# Mutating a minibinder against a DUF3617 family protein

The target is a DUF3617 family protein from Alphaproteobacteria.

Target sequence: MIAKNFALGAARLAVLALAVAGAPCPAAADGLQPGYWKITSTPEVNGAPAPPQEKMRCMSPAETADLGQTFSPQANTINATCERVEHALTPDSLTWRLACTGQVTMEVAGAFKFETPQRYVAEVRTQMTIVGQTVSSRVTIEGERVGECP

Starting binder sequence: NSTLFEIITFIALIMQLKILNQMFKDPFSIEIEDKEKGTKIKIEVDGDNVKIFFKKDGKSKEYDFDINDYDKLIEVLEEISELKK

A model of the two together, with the target as the first chain:
Amino acid sequence: MIAKNFALGAARLAVLALAVAGAPCPAAADGLQPGYWKITSTPEVNGAPAPPQEKMRCMSPAETADLGQTFSPQANTINATCERVEHALTPDSLTWRLACTGQVTMEVAGAFKFETPQRYVAEVRTQMTIVGQTVSSRVTIEGERVGECP
Amino acid sequence: NSTLFEIITFIALIMQLKILNQMFKDPFSIEIEDKEKGTKIKIEVDGDNVKIFFKKDGKSKEYDFDINDYDKLIEVLEEISELKK
Repeated sequence: MIAKNFALGAARLAVLALAVAGAPCPAAADGLQPGYWKITSTPEVNGAPAPPQEKMRCMSPAETADLGQTFSPQANTINATCERVEHALTPDSLTWRLACTGQVTMEVAGAFKFETPQRYVAEVRTQMTIVGQTVSSRVTIEGERVGECP
Repeated sequence: NSTLFEIITFIALIMQLKILNQMFKDPFSIEIEDKEKGTKIKIEVDGDNVKIFFKKDGKSKEYDFDINDYDKLIEVLEEISELKK
């Protein structure tokens, strides 16, 4: 088995790892890989779809190391009184919910599925009630790693 | 009723774009086209800045305002709703 001879090479790596020890925490297990990502967002307002929009994003190792922060909004991001009423991160998913009050009643919920280190899907839903009328919007998001950042 | 519903719908859209802008640390936009009425609307959120590009029958208008200026937000959305008919 070639692995036995590789173990002797690993002894040198073990010495280097002790010198670099504490080191490398490559991506969170089964997380997202850093790199150049294509993000396709497809909005839908009250059931009426709009054309998808594409954008490119260079994701850093720091951003992929903390998916719960990277894909979560901060409370009060829109100068409204918002509270995060749900935030749940697992190895392959993230869900969160904001409840906002003030001149409008609004709830925003996100759901992410980290399908592979090179692909995620997500849905962000907004529901708003003003003067007894309720409207909703939804954005479906697809992220796919296409390579190294330029 | 339909004007109010439309304004509320645009508010929800703008707020959703703001959430996406914050999460992805990048401007987010949406483009909405109504081919029957010949209207095209693009809304872009970048930080606290909202830009709206309205086009109908070859004529265009642009709006640029702060998302936290609620009086201006409503004024702009009322004008757009009127222009759409």

All structures and binding outcomes described here come from computation, not from experiment.

## Mutant 1: M23->E, F24->I and S29->L

How does the starting binder respond to M23->E, F24->I and S29->L together?

Result: The predicted effect is strongly negative, so the starting design stays. In the binder's first helix, M23 originally lies against target F71, P73, W96 and F112, and F24 against target I39, R57, F71 and I141. Strand residue S29 only grazes target Q53. The mutant cannot be placed reliably on the target. Burying a glutamate is plausibly costly, but no mutation is isolated.

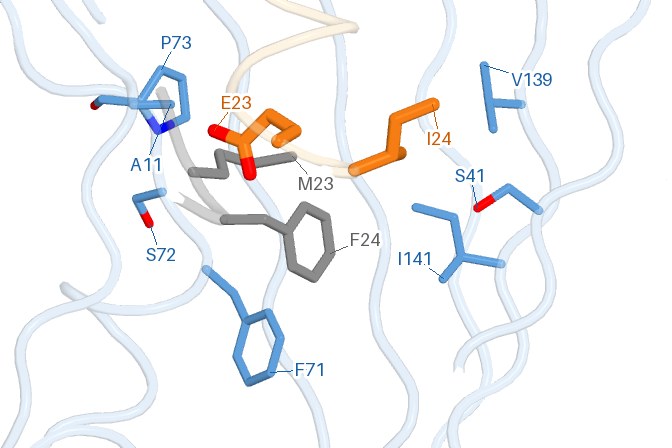
M23->E and F24->I, with old side chains gray, new ones orange, and target residues including F71, P73 and I141 blue. Throughout, dashed lines are the polar contacts of just the one model drawn; a bond that most other predictions lack is treated as absent in the text.

## Mutant 2: F24->R

What does F24->R do alone?

Result: It has a large negative predicted effect and is dropped. No dependable bound arrangement emerges. Arginine probably suits this site poorly because it brings a positive charge among nonpolar side chains and close to target R57.

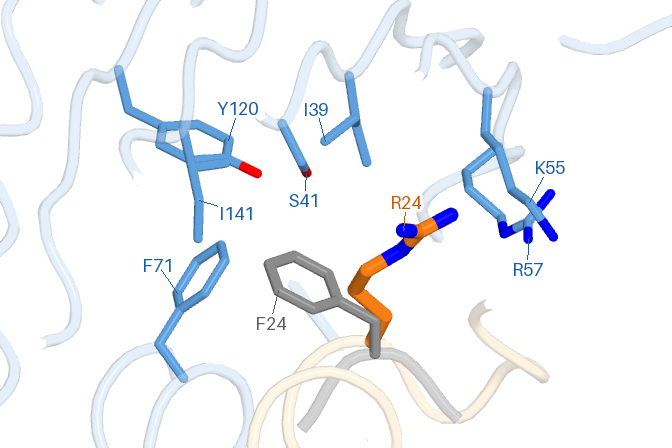
F24->R beside target I39, R57, F71 and I141.

## Mutant 3: F24->Y, F28->L and Y70->L

What follows from combining F24->Y, F28->L and Y70->L?

Result: The prediction is sharply negative, and none is kept. Beforehand, binder F28 in the first strand rests on target K55, and binder Y70 in the second helix meets target Q103. The mutant's placement is too uncertain to assign contacts. Tyrosine's hydroxyl may fit badly at position 24, though either leucine could also be responsible.

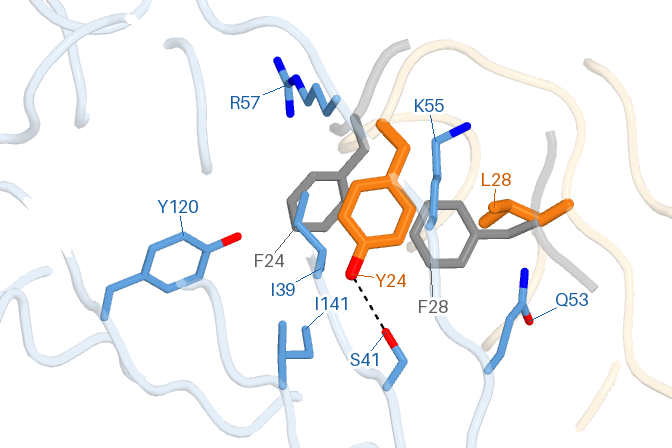
F24->Y and F28->L near target I39, K55, R57 and I141.

## Mutant 4: L20->P

How does L20->P, in the first helix, fare?

Result: Its predicted effect is heavily negative, so leucine remains. Binder L20 touches target V139, whereas the mutant has no trustworthy position on the target. Proline lacks the backbone NH needed for a helical hydrogen bond and likely distorts this helix.

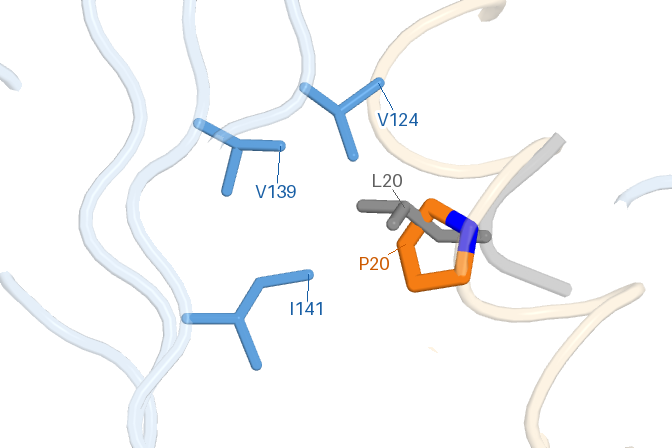
L20->P with target V124, V139 and I141.

## Mutant 5: M23->I

What happens when M23->I introduces a branched side chain?

Result: The predicted effect is strongly positive, making this the best design so far. Isoleucine keeps the contacts with target F71, P73 and W96 but not F112. Binder Q16 gains a hydrogen bond to the backbone of target S137, and binder L20 reaches target V124. The compact side chain may seat the whole helix better. The gain comes even though binder D26 loses its salt bridge to target K55 and binder K25 approaches the like-charged target R57.

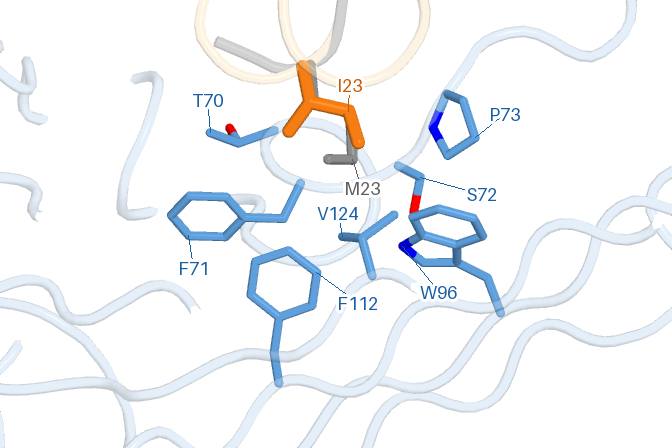
M23->I among target F71, P73, W96 and F112.

## Mutant 6: I23->L

What comes of exchanging isomers with I23->L?

Result: A large negative effect is predicted, and I23 is retained. Leucine still meets target F71, P73 and W96, adding contact with S72 and a backbone hydrogen bond to R57. The salt bridge to target K55 also returns. However, binder Q16 loses its packing and backbone bond with target S137, and binder L20 leaves target V124. The location of the branch seems to influence how the rest of the helix sits.

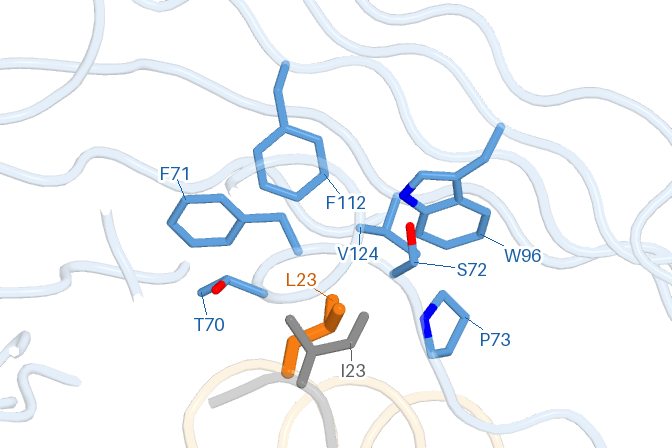
I23->L among target F71, S72, P73 and W96.

## Mutant 7: Q16->M

What is the effect of Q16->M, midway along the first helix?

Result: It is neutral in the prediction, and glutamine stays. Binder Q16 hydrogen bonds with target V124, T126 and S137. Methionine gives up those bonds and lies against target T126, S137, R138 and V139, so nonpolar contact may compensate.

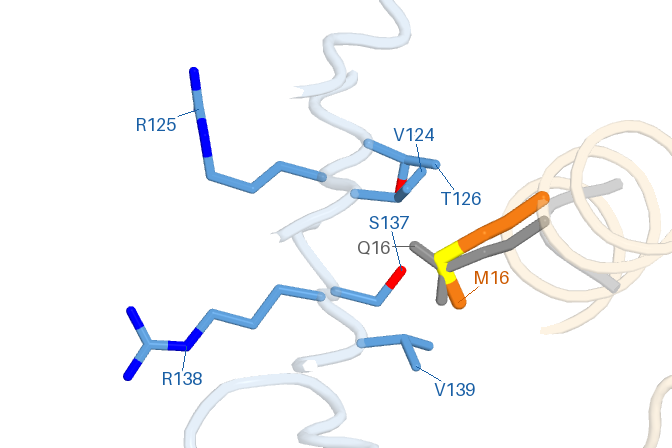
Q16->M facing target T126, S137, R138 and V139.

## Mutant 8: E31->A

Does removing a charge from the first strand with E31->A matter?

Result: The predicted effect is neutral, leaving the best design so far unchanged. Both side chains merely skim target A50, P51 and Q53, which suggests there is little to lose. Binder F28 gains contact with target S41 without evident benefit.

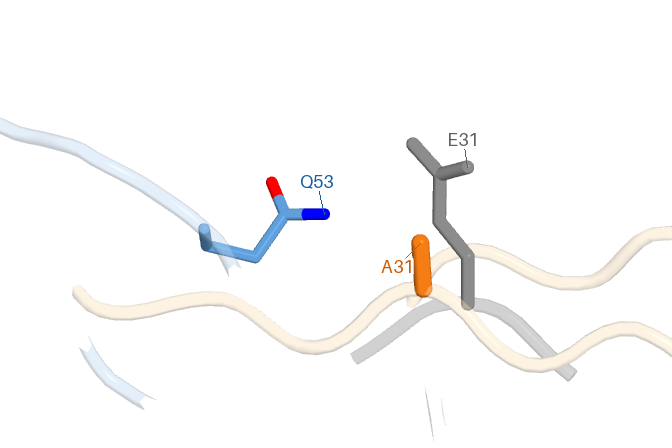
E31->A near target Q53.

## Mutant 9: T9->I

How does the first helix take the polar-to-nonpolar mutation T9->I?

Result: The effect is predicted to be negative, so threonine is kept. Binder T9 only brushes target V45, N46 and V135. Isoleucine settles against V135, but binder Q16 loses hydrogen bonds to target T126 and the S137 backbone. The extra bulk may nudge the helix out of position.

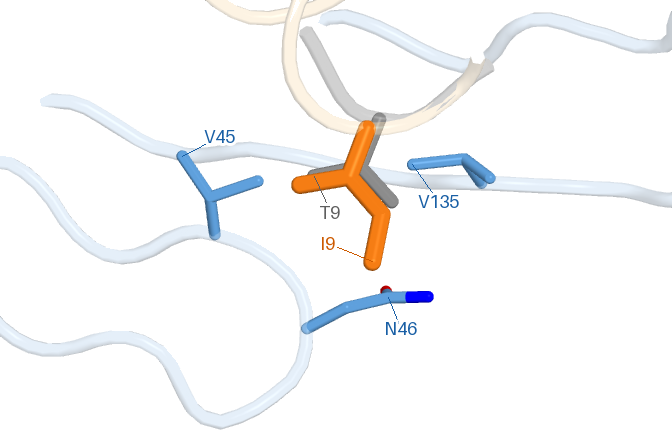
T9->I beside target V45, N46 and V135.

## Mutant 10: F24->S, P27->W and E31->Q

What do F24->S, P27->W and E31->Q produce together?

Result: Their predicted effect is severely negative, and all are discarded. In the best design so far, F24 contacts target I39, F71, Y120 and I141, while binder loop residue P27 makes a backbone hydrogen bond to target K55. Binder E31 is peripheral. The mutant yields no reliable complex. Losing the aromatic ring is a reasonable suspect, but the altered loop could matter too.

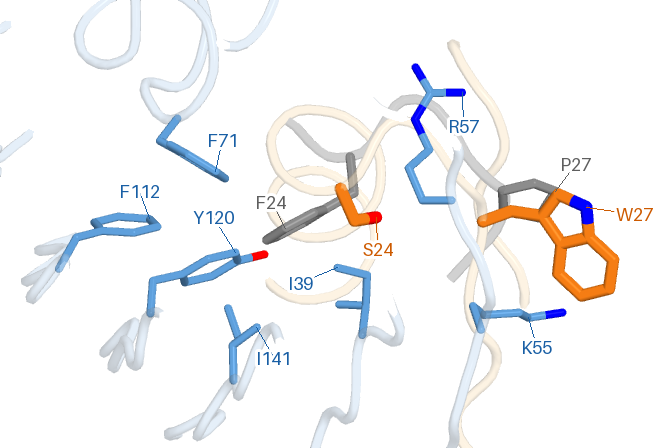
F24->S and P27->W with target K55, F71, Y120 and I141.

## Mutant 11: A12->L

What happens when A12->L enlarges a side chain in the first helix?

Result: The predicted effect is positive, and L12 joins I23 in the best design so far. Alanine touches only target M128, while leucine spans target T126, Q127, M128, V135, S136 and S137, apparently filling spare room over these strands. Elsewhere, binder S29 gains a hydrogen bond to target Q53 and binder Y70 meets target N79, while binder I11 loses target M128.

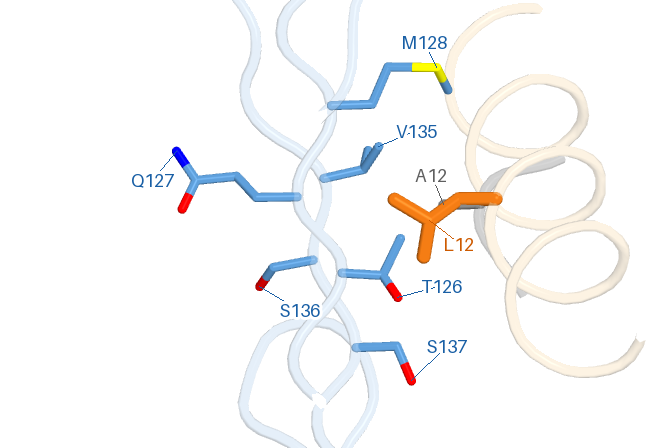
A12->L against target T126, M128, V135 and S137.

## Mutant 12: L4->N

How does L4->N, near the start of the first helix, affect the design?

Result: The prediction is neutral, and the mutation is not adopted. Neither residue holds a consistent contact with the target, which probably explains the indifference.

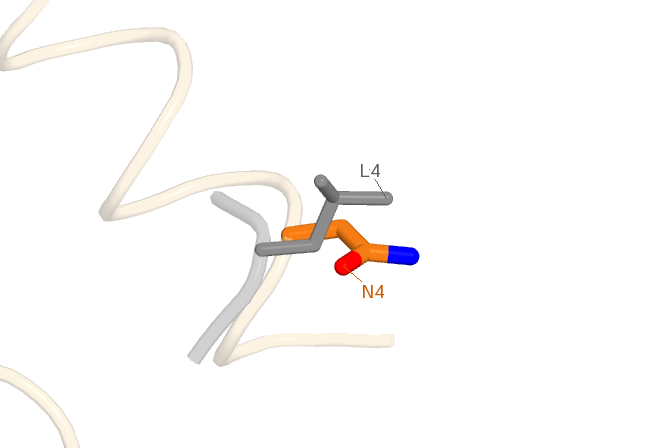
L4->N, with no target residue close enough to draw.

## Mutant 13: F5->N

What about F5->N, one position along?

Result: Here the predicted effect is negative, so F5 stays. Its ring covers target Q133 and V135, which the smaller, polar asparagine hardly reaches. A hydrogen bond from binder T9 to target N46 also disappears. The ring may help hold down this end of the helix.

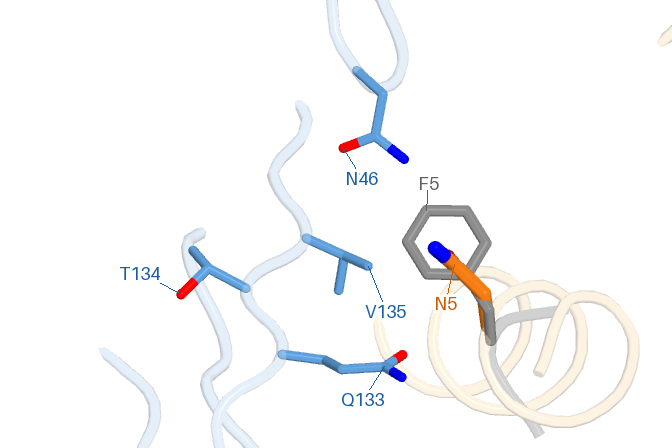
F5->N near target N46, Q133 and V135.

## Mutant 14: I30->V

What does shortening a first-strand side chain with I30->V do?

Result: Its predicted effect is neutral, and isoleucine remains. Valine keeps target P43 but loses A50. Other changes may offset each other: binder D26 regains its salt bridge and binder E31 meets target P51, while the bond to target N46 and binder F24's contact with target Y120 are lost.

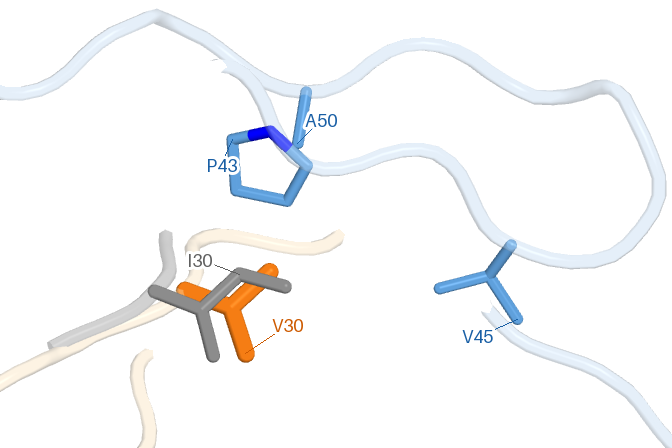
I30->V beside target P43, V45 and A50.

## Mutant 15: Y70->F

What follows when Y70->F removes a hydroxyl from the second helix?

Result: Essentially no change is predicted, so tyrosine stays. Phenylalanine preserves contact with target N79 and adds Q103, while some packing between the first helix and target I78, S72 and F112 lapses. The hydroxyl appears dispensable.

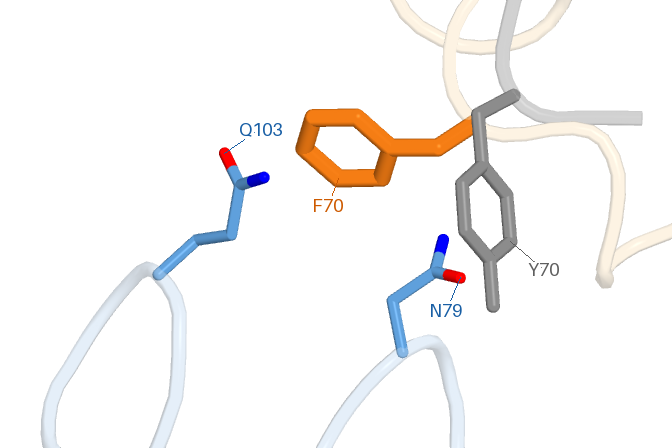
Y70->F with target N79 and Q103.

## Mutant 16: I19->N

How does I19->N, which puts an amide in the first helix, turn out?

Result: The predicted effect is strongly negative, and I19 is kept. Isoleucine nestles among target P73, T77, I78 and V108. Asparagine retains only V108 of these, adding target V124 and a hydrogen bond to T126. Binder F5, I8 and L12 also lose contacts, although M15, L20 and D26 gain some. The new bond probably cannot repay the cost of burying a polar group and losing nonpolar packing.

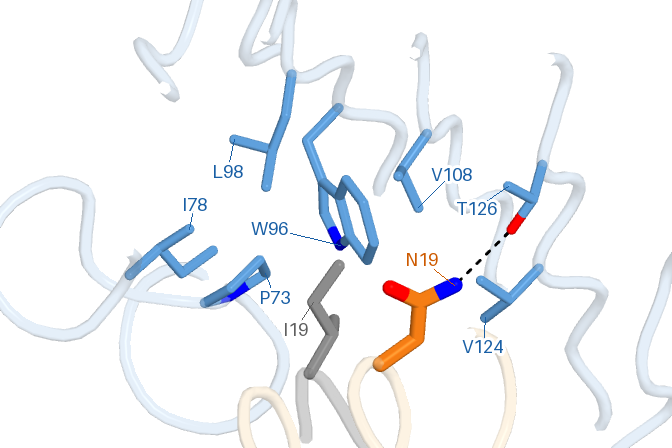
I19->N among target P73, I78, V108 and T126.

## Mutant 17: I8->A, M15->Y and S29->E

What is the combined outcome of I8->A, M15->Y and S29->E?

Result: A positive effect is predicted, and all three enter the best design so far. In the first helix, A8 keeps target I130 and V135 but gives up M128, which binder I11 now touches. Binder Y15 adds target V104 to methionine's contacts with I78 and M106. On the strand, E29 rests against target Q53, where serine had formed hydrogen bonds. Binder Y70 shifts from target N79 to Q103, and binder Q16 loses packing with target S137. Tyrosine's broader surface may help, but no single mutation can be credited.

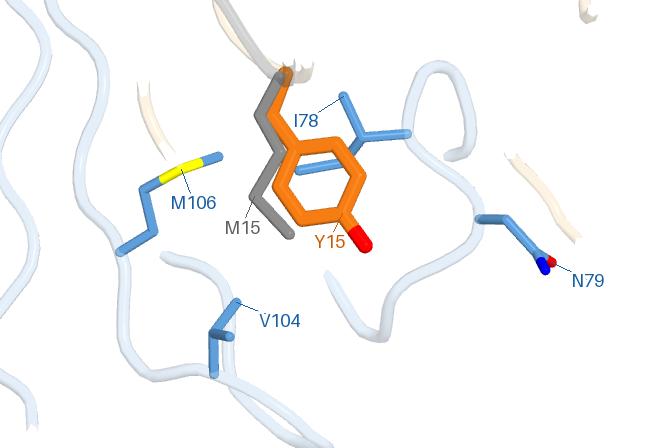
M15->Y beside target I78, N79, V104 and M106.

## Mutant 18: E33->I

Does E33->I, further along the first strand, make a difference?

Result: The predicted effect is neutral, so it is not carried forward. Glutamate has no lasting target contact, and isoleucine only grazes target P51, presumably too lightly to matter.

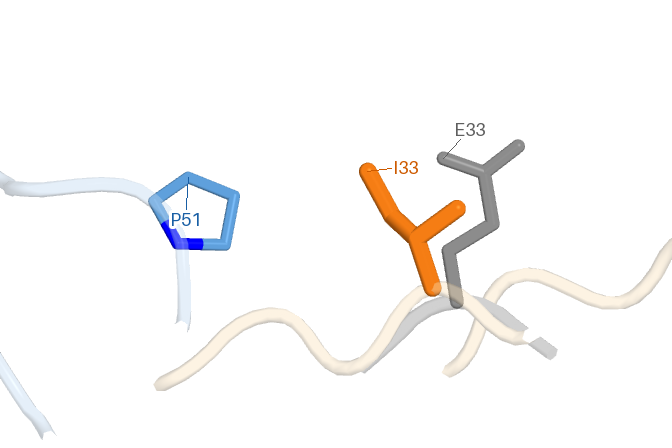
E33->I near target P51.

## The resulting design

The best design overall carries I8->A, A12->L, M15->Y, M23->I and S29->E. Its predicted binding is far better than that of the starting design, and its interface is modelled with confidence.

Final binder sequence: NSTLFEIATFILLIYQLKILNQIFKDPFEIEIEDKEKGTKIKIEVDGDNVKIFFKKDGKSKEYDFDINDYDKLIEVLEEISELKK

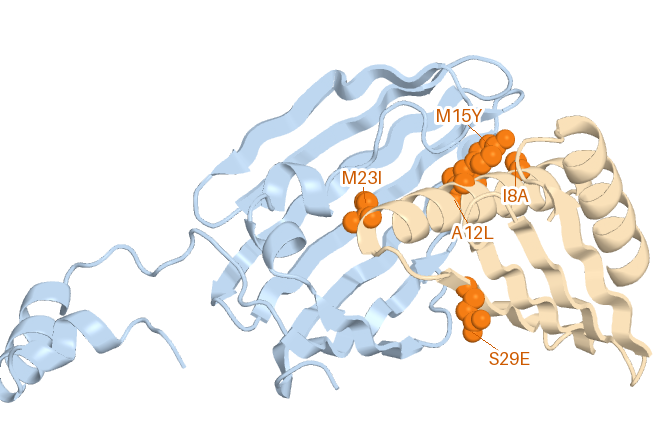
The final complex, with the target pale blue, the binder pale orange and side chains that differ from the start as orange spheres.

## What this target wants from a binder

The predictions favor a helix with a closely fitted, mostly nonpolar face. Binder position 23 does best with isoleucine against target F71, P73 and W96; even leucine and methionine fall far behind. Phenylalanine at 24 suits the site around target F71, Y120 and I141, and every mutant replacing it fares much worse, although only arginine is tested alone. Binder I19 and L20 supply aliphatic contact with target I78, V108, V124 and V139.

Earlier in the helix, the predictions prefer leucine to alanine at 12, phenylalanine to asparagine at 5, and threonine to isoleucine at 9. Binder A8, Y15 and E29 are supported only as a set. Position 16 accepts glutamine or methionine, and the single mutations tried at 4, 30, 31, 33 and 70 make little difference.

The changes to avoid, by these predictions, are proline within the contact helix, charged or polar side chains at nonpolar sites such as 19 and 24, and substitutions that add a local contact while loosening the rest of the helix from the target.